Editing an antibody Fv against Glutaredoxin 3

The target is Glutaredoxin 3: MANVEIYTKETCPYCHRAKALLSSKGVSFQELPIDGNAAKREEMIKRSGRTTVPQIFIDAQHIGGCDDLYALDARGGLDPLLK

We start from this Fv, numbered sequentially along each chain: VH: QVQLQQSGAELARPGASVKLSCKASGYTSRTDYANWVKQRTGQGLEWIGEILPYIDTTYYNEKFKGKATLTADKSSSTAYMQLSSLTSEDSAVYFCTREDIYTGDGSDAGEYWGQGTLVTVSA VL: QAVVTQESALTTSPGETVTLTCRSSTGAITTDNDVNWVQEKPDHLFTGLIGGNNNRVPGVPARFSGSLIGDKAALTITGAQTEDEAIYFCALYIGNKYVFGGGTKLTVL

Predicted starting complex, target first:
Amino acid sequence: MANVEIYTKETCPYCHRAKALLSSKGVSFQELPIDGNAAKREEMIKRSGRTTVPQIFIDAQHIGGCDDLYALDARGGLDPLLK
Amino acid sequence: QVQLQQSGAELARPGASVKLSCKASGYTSRTDYANWVKQRTGQGLEWIGEILPYIDTTYYNEKFKGKATLTADKSSSTAYMQLSSLTSEDSAVYFCTREDIYTGDGSDAGEYWGQGTLVTVSA
Amino acid sequence: QAVVTQESALTTSPGETVTLTCRSSTGAITTDNDVNWVQEKPDHLFTGLIGGNNNRVPGVPARFSGSLIGDKAALTITGAQTEDEAIYFCALYIGNKYVFGGGTKLTVL
């Protein structure tokens, strides 16, 4: 079982869409909300090098944001990582 | 450049159903999100829902559950919205919108609007 | 239920700088929000202007810019032109749905 983490905020439609893709694969994931949480936002920035949500990690590997997740799946790379 | 072409105006009686279409060109299929928006005459805009054709998933504004049904045909890049059990409250212009999504960081601004489809419900 | 509020009408003149604002009933609009701005011209011609608070949609003139001012989002038109006479809507994603403001009618005299 892969360890899937996603940094999110409630006001982000891309977070919703990224979670929808992960859920379509039947995987569970740990949601890490950054809303009103400066420490969690700083954690995301340090781990990802990006300032925006979502940011997805699979087994600590940085996948990127929503578009990166969809592109990875479209080329067949997501399922192997989710094993 | 993304272009959205919506189907023509609809004139319907109360209780009928109509199915609107929105065909997109100029984008890749893997970023094919579609949203629908209602504008009543002299009023603001209401979001109806979205469809994610890639994963065959829909989300609705609670106000439109049971009223609107969103579907899509990925092979033709066409999104559809069916409005059922029409009343005069459904008379409006309906828009489809689509986004070019380049990253998940919200910096990619490629929101495109169709020309709108007028629906008129009259006895 | 979230309400997004905009000025109902503003008047400017060609060459002037005008700022339209967008406020949320749920609290301050911050960098945690994604604010979109859309222009409506006569006969329901909608054009996306700004996404992600400050990113111009490709092809939108440089005179349009988005920003956050205090607890509001703002659309600024630097050097307004007569063709900018239109209705401008902001939209926020709140509570798993898009919520539109009531629109600002901009008159350019």

All structures and effects on binding here are computed rather than measured.

The first variant combines heavy Ile101Val with light Asp32Thr, and it is predicted to weaken binding greatly. In the starting design, heavy Ile101 in CDR-H3 rests against target Asp67, while light Asp32 in CDR-L1 forms a salt bridge with target Arg41 and backbone hydrogen bonds to target Lys9 and Thr11. Valine is shorter and threonine has no charge, so either edit could be costly. The variant yields no reliable pose that would tell us more.

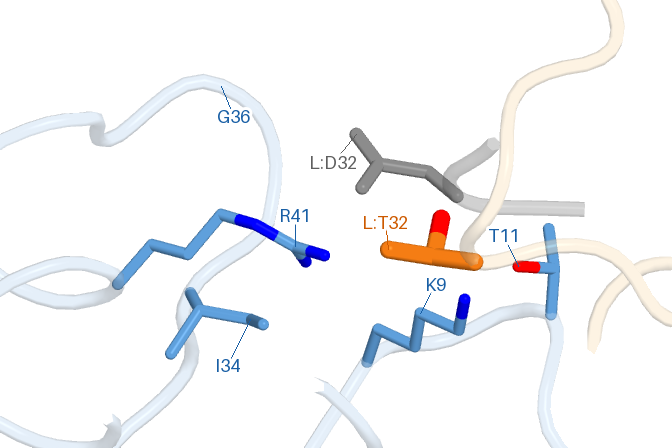
Light Asp32Thr overlaid on the earlier pose, with the old side chain gray, the new one orange, and target residues including Lys9, Thr11 and Arg41 blue. Throughout, dashed lines are the polar contacts of just the one model drawn; the text follows the consensus of the predictions, so the two can differ.

Next comes light Tyr93Arg, and predicted binding is sharply reduced. This CDR-L3 tyrosine lies against target Thr11, Cys12 and Pro13, where a loop runs into a helix. The variant cannot be placed with confidence, but a flexible, charged side chain is probably a poor substitute for a flat ring on this uncharged patch.

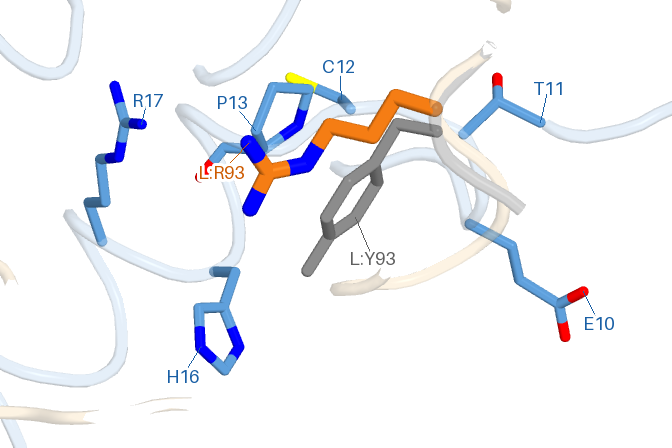
Light Tyr93Arg overlaid on the earlier pose, near target Thr11, Cys12 and Pro13.

Heavy Thr31Ile together with light Asn33Ser is predicted to strengthen binding. The threonine in CDR-H1 has no lasting contact, whereas isoleucine reaches target Tyr14, Cys66, Asp67 and Tyr70. Light position 33 only grazes the target before and after, and light Tyr93 picks up contact with target His16. The added nonpolar packing is a plausible explanation, although neither edit is tested alone. Both are carried into our working design.

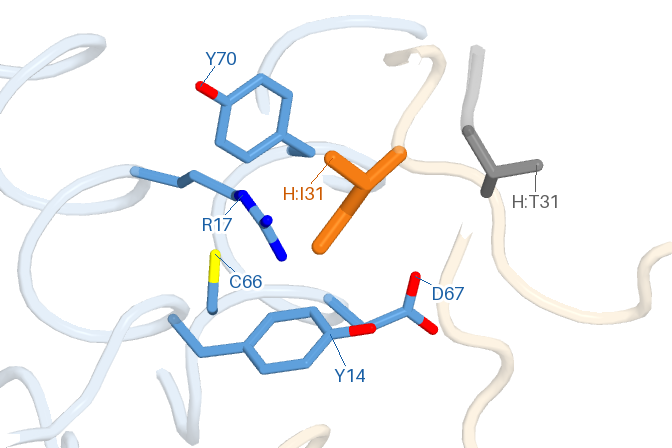
Heavy Thr31Ile with target Tyr14, Cys66, Asp67 and Tyr70.

Now take heavy Glu50Phe with heavy Tyr54Phe, a pair predicted to destabilize the complex severely. Both sit in CDR-H2. The glutamate forms a salt bridge with target Arg17, and the phenylalanine replacing it finds no steady partner. The Fv adopts a different pose, in which heavy position 54 leaves target Leu21, Tyr70, Asp73 and Ala74 for Ala38, Ala39 and Glu42. Those new contacts probably reflect the loss of the original anchoring.

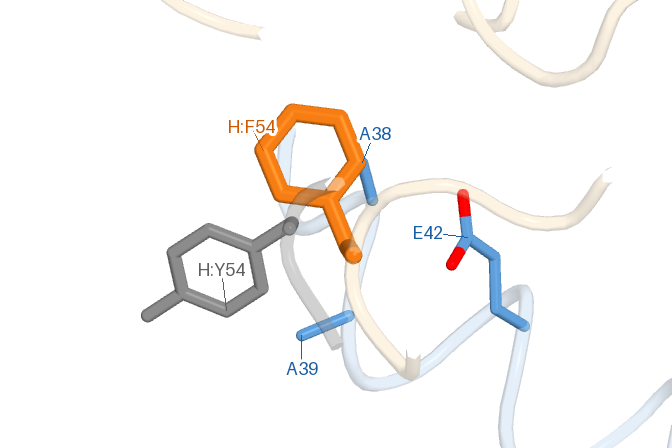
Heavy Tyr54Phe, with the old binder overlaid on the new pose, beside target Ala38, Ala39 and Glu42.

Light Asp32Glu is predicted to impair binding. Glutamate keeps the salt bridge to target Arg41 and adds one to Lys9, but the hydrogen bonds to target Thr11 and the Gly36 backbone disappear. The charge is the same, so the extra length may fit less well among these loops.

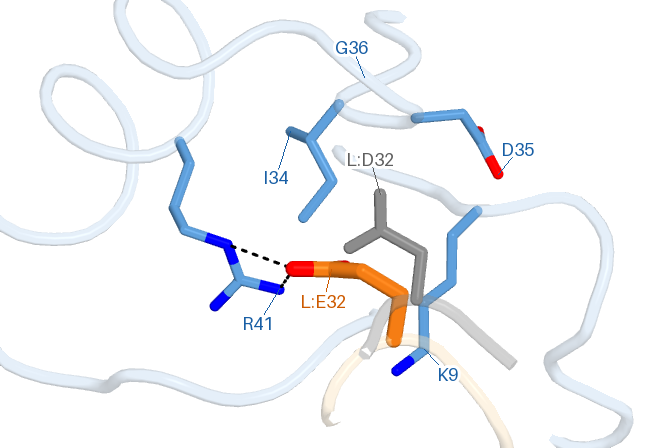
Light Asp32Glu among target Lys9, Asp35, Gly36 and Arg41.

With light Asn96Ser, predicted binding is essentially unchanged. The CDR-L3 asparagine touches target His16, and the smaller serine makes no consistent contact. That touch apparently contributes little, and the working design keeps its asparagine.

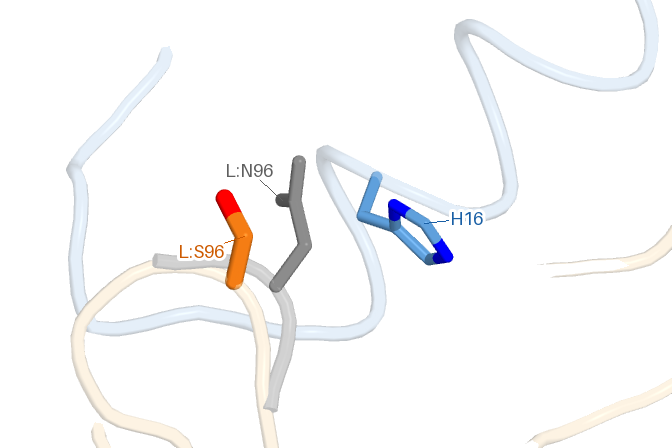
Light Asn96Ser next to target His16.

Light Tyr93Met is predicted to be very harmful. Methionine still meets target Thr11 and Pro13, but gives up the ring's contacts with Cys12 and His16. Elsewhere, light Tyr98 loses its hydrogen bond to target Arg17, while heavy Glu50 gains one to target His16. It seems that being nonpolar is not enough at this position, and that breadth matters too.

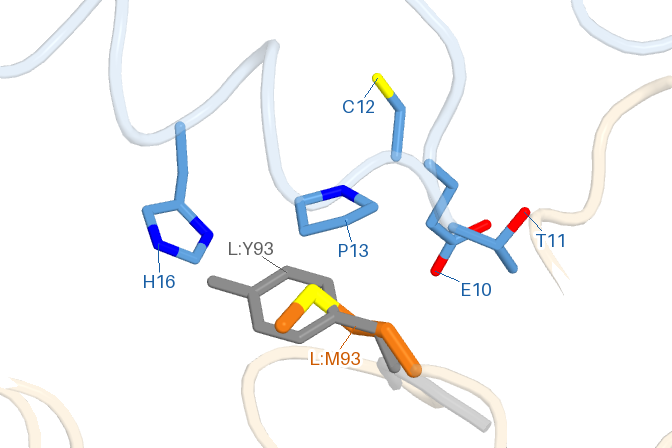
Light Tyr93Met against target Thr11, Cys12, Pro13 and His16.

At the same position, light Tyr93Trp is predicted to improve binding. Tryptophan covers target Thr11, Cys12, Pro13 and His16, just as tyrosine does, but with a larger ring system. Heavy Glu50 gains a hydrogen bond to target His16, and heavy Asp108 now touches and hydrogen bonds to target Tyr14. Taken with arginine and methionine, this suggests that the patch prefers a broad, rigid aromatic face. The tryptophan joins the working design.

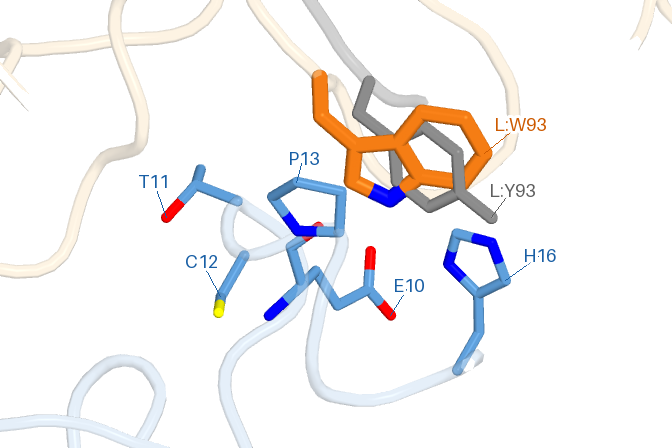
Light Tyr93Trp against target Thr11, Cys12, Pro13 and His16.

Moving to CDR-H3, heavy Glu99Phe is predicted to weaken binding. The glutamate hydrogen bonds to target Tyr14 and pairs with the positive charge of target Arg17. Phenylalanine can do neither, and its ring finds no stable packing in exchange, which likely accounts for the loss.

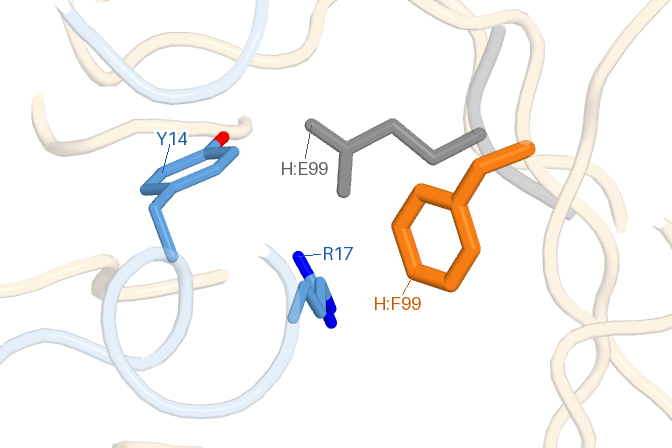
Heavy Glu99Phe with target Tyr14 and Arg17.

When heavy Tyr54Arg is paired with light Gly95Asn, predicted binding is reduced. Arginine stays against target Tyr70 and Asp73, forms a salt bridge with that aspartate and reaches Ala74, while heavy Arg30 gains contact with target Ala71. In CDR-L3, however, the backbone hydrogen bond between the glycine and target Glu10 is lost. Glycine may permit a loop shape that asparagine disturbs, but we cannot separate that from the removal of the tyrosine ring.

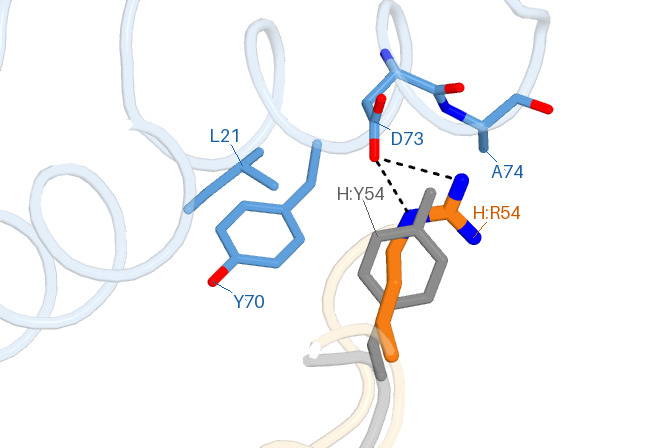
Heavy Tyr54Arg beside target Tyr70, Asp73 and Ala74.

Heavy Tyr59Arg is predicted to impair binding greatly. This CDR-H2 tyrosine leans on target His16 and hydrogen bonds to its backbone. Arginine keeps the contact without the bond, and light Tyr98 loses its bond to target Arg17 as well. A positive charge may also be unwelcome so near that target arginine.

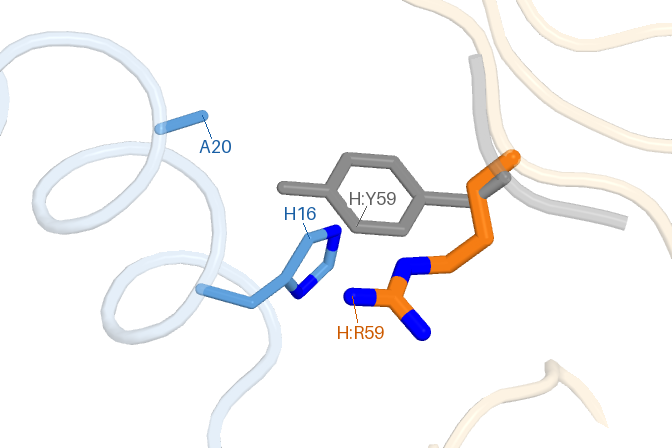
Heavy Tyr59Arg near target His16 and Ala20.

The next variant carries heavy Asn35Glu and heavy Tyr54His, and its predicted binding is much reduced. The CDR-H1 asparagine only brushes target Arg17, whereas glutamate forms a salt bridge with it. Histidine retains the packing on target Tyr70 and the hydrogen bond to Asp73. Both look reasonable locally, yet heavy Asp108 lets go of target Tyr14, and light Tyr98 no longer bonds to target Arg17. Another acid may upset the network around that arginine, though the histidine could share the blame.

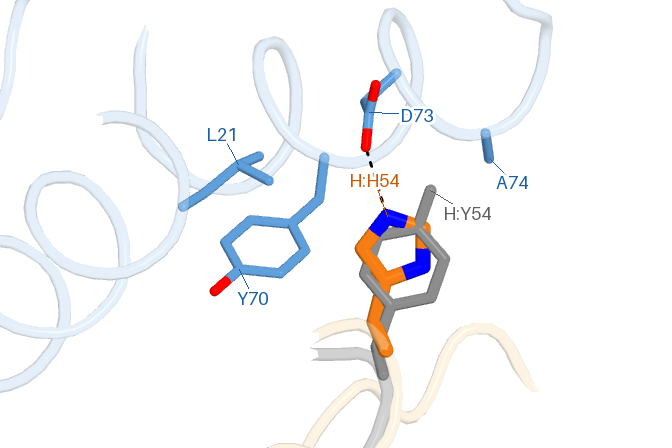
Heavy Tyr54His beside target Tyr70, Asp73 and Ala74.

Heavy Leu52Ile is predicted to stabilize the complex. The leucine in CDR-H2 lies against target Arg17, and isoleucine holds that contact while also reaching target Tyr70. The two side chains are the same size, so moving the branch point probably gives a closer fit between the target's helices. Heavy Asp108 loses its hydrogen bond to target Tyr14, apparently an affordable cost. We carry this edit forward.

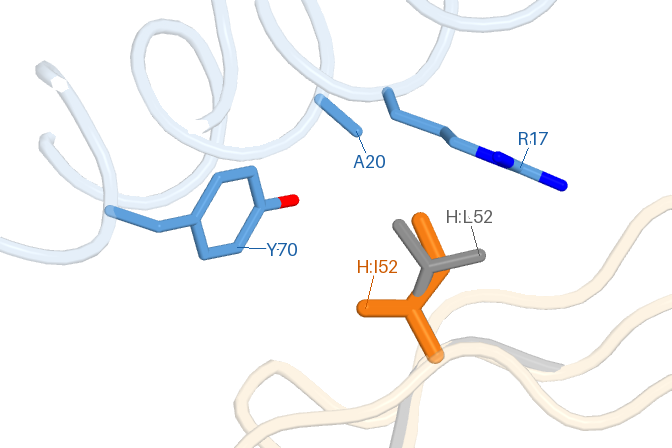
Heavy Leu52Ile with target Arg17, Ala20 and Tyr70.

Two residues along, heavy Tyr54Ile is predicted to be harmful. Isoleucine still touches target Tyr70, but loses both the packing and the hydrogen bond with target Asp73. Because this edit comes alone, it suggests that the tyrosine's reach, its hydroxyl or both are useful.

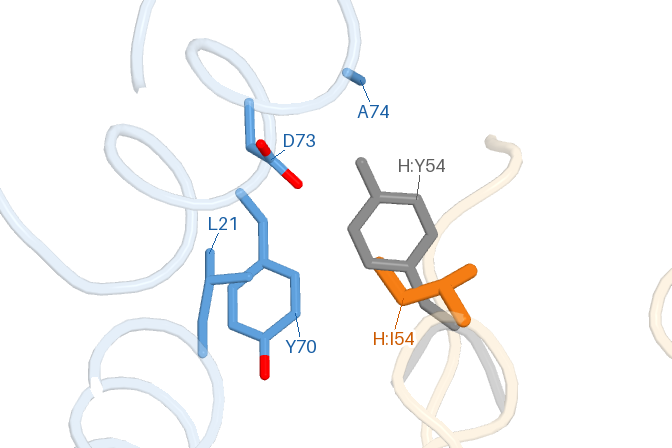
Heavy Tyr54Ile near target Tyr70 and Asp73.

Light Tyr98Phe is predicted to be harmless, with no clear gain either. The ring in CDR-L3 stays on target Pro13, and the hydrogen bond to target Arg17 goes with the hydroxyl. We have seen this bond vanish in several poor variants, and we can now infer that its loss alone is unlikely to explain them. The working design retains tyrosine.

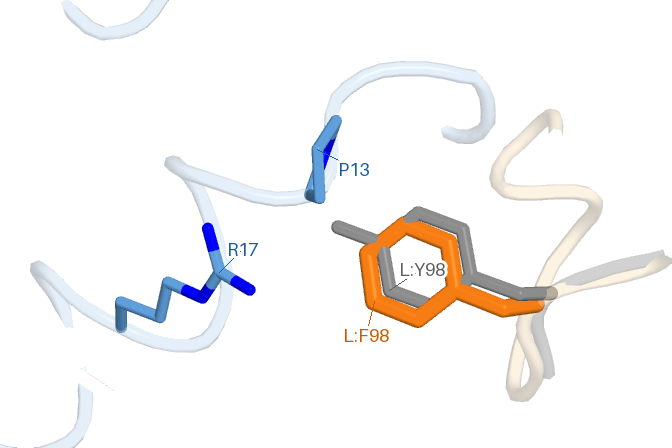
Light Tyr98Phe with target Pro13 and Arg17.

Combining heavy Tyr54Phe with heavy Ile101Met is predicted to weaken binding sharply. Phenylalanine keeps the packing on target Tyr70 and Asp73 and adds Ala74, but cannot hydrogen bond to the aspartate. Methionine meets target Asp67 and Tyr70, as isoleucine does. The missing hydroxyl or the more flexible methionine could matter, but the contacts do not fully explain so large an effect.

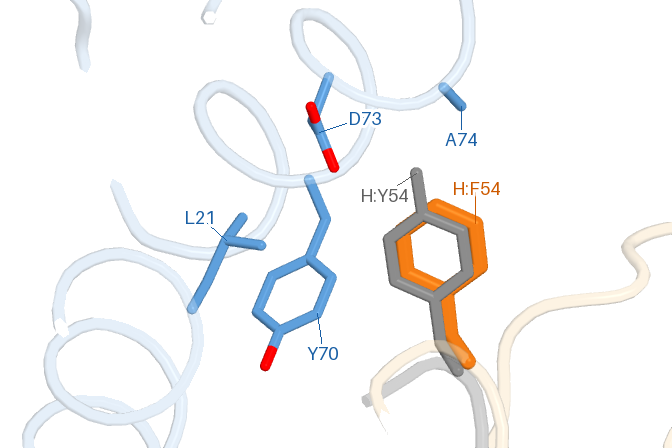
Heavy Tyr54Phe beside target Tyr70, Asp73 and Ala74.

For heavy Glu50Tyr, predicted binding is greatly reduced. The glutamate hydrogen bonds to target His16 and forms a salt bridge with Arg17, and with tyrosine in its place no trustworthy pose emerges. This agrees with the earlier variant carrying phenylalanine here: the site probably needs the negative charge, lacks room for a ring, or both.

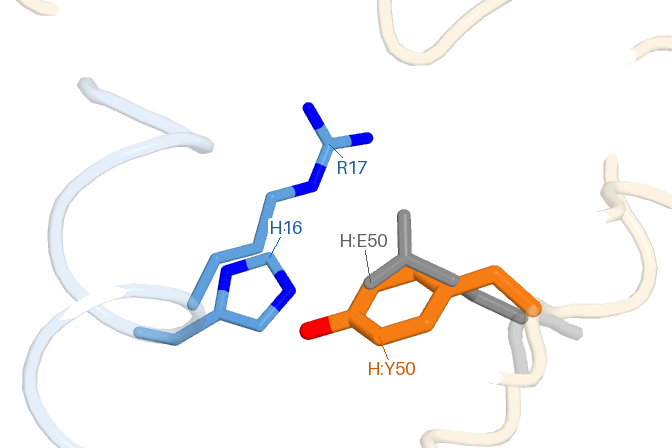
Heavy Glu50Tyr overlaid on the earlier pose, near target His16 and Arg17.

Light Trp93Met is predicted to destabilize the complex substantially. Methionine holds on to target Pro13 and His16 but leaves Thr11 and Cys12. Heavy Glu99 also loses its packing against target Tyr14, and light Tyr98 its bond to target Arg17. Once again, a narrow chain seems unable to cover this patch as a ring does.

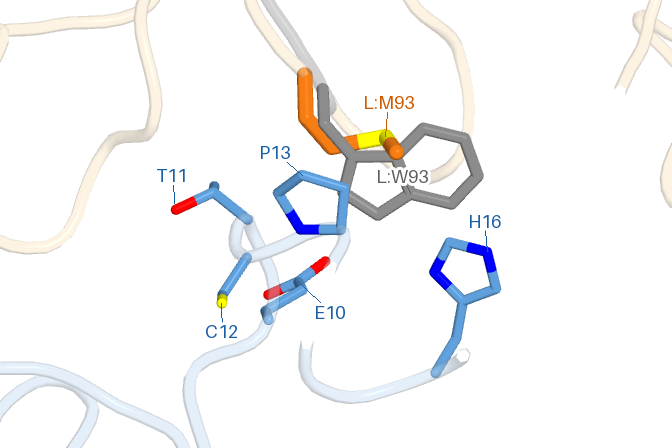
Light Trp93Met against target Thr11, Cys12, Pro13 and His16.

The best design overall therefore carries heavy Thr31Ile, heavy Leu52Ile, light Asn33Ser and light Tyr93Trp. Its predicted binding is greatly improved over the start, and its interface is modelled with confidence.

Here is its sequence: VH: QVQLQQSGAELARPGASVKLSCKASGYTSRIDYANWVKQRTGQGLEWIGEIIPYIDTTYYNEKFKGKATLTADKSSSTAYMQLSSLTSEDSAVYFCTREDIYTGDGSDAGEYWGQGTLVTVSA VL: QAVVTQESALTTSPGETVTLTCRSSTGAITTDSDVNWVQEKPDHLFTGLIGGNNNRVPGVPARFSGSLIGDKAALTITGAQTEDEAIYFCALWIGNKYVFGGGTKLTVL

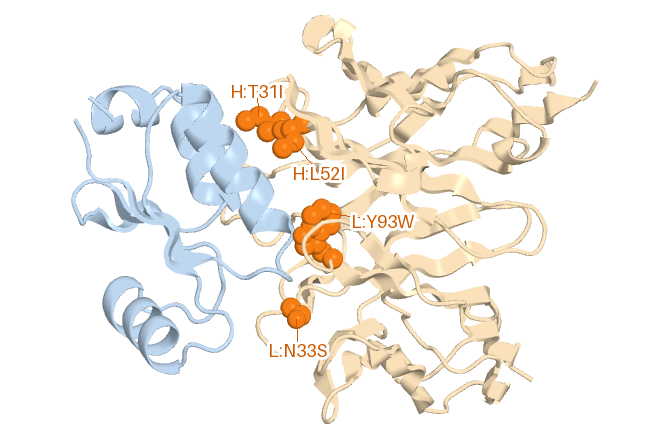
The whole final complex, with the target pale blue, the binder pale orange, and side chains that differ from the start as orange spheres.

So what does this target want from a binder? The predictions favor acids at heavy positions 50 and 99, where glutamates pair with target Arg17 and hydrogen bond to His16 and Tyr14, respectively. They also favor a short acid, aspartate, at light position 32, facing target Lys9 and Arg41. Light position 93 calls for a broad aromatic over target Thr11 to Pro13 and His16, with tryptophan the best of those tried.

Around target Tyr70, the favored design places branched nonpolar side chains, the isoleucines at heavy positions 31, 52 and 101, although only position 52 is tested alone. Tyrosines at heavy positions 54 and 59 combine packing with hydrogen bonds to target Asp73 and the His16 backbone. Light Gly95 is probably worth keeping for its backbone bond to target Glu10, while light Asn96 and the hydroxyl of light Tyr98 appear to matter little.

The predictions argue against replacing the central acids with rings, and against trading the interface aromatics for arginine or methionine. They also caution against judging a variant by a new salt bridge, since several variants gain one and still fare worse. What they favor is fuller packing with the existing charge pairs left intact.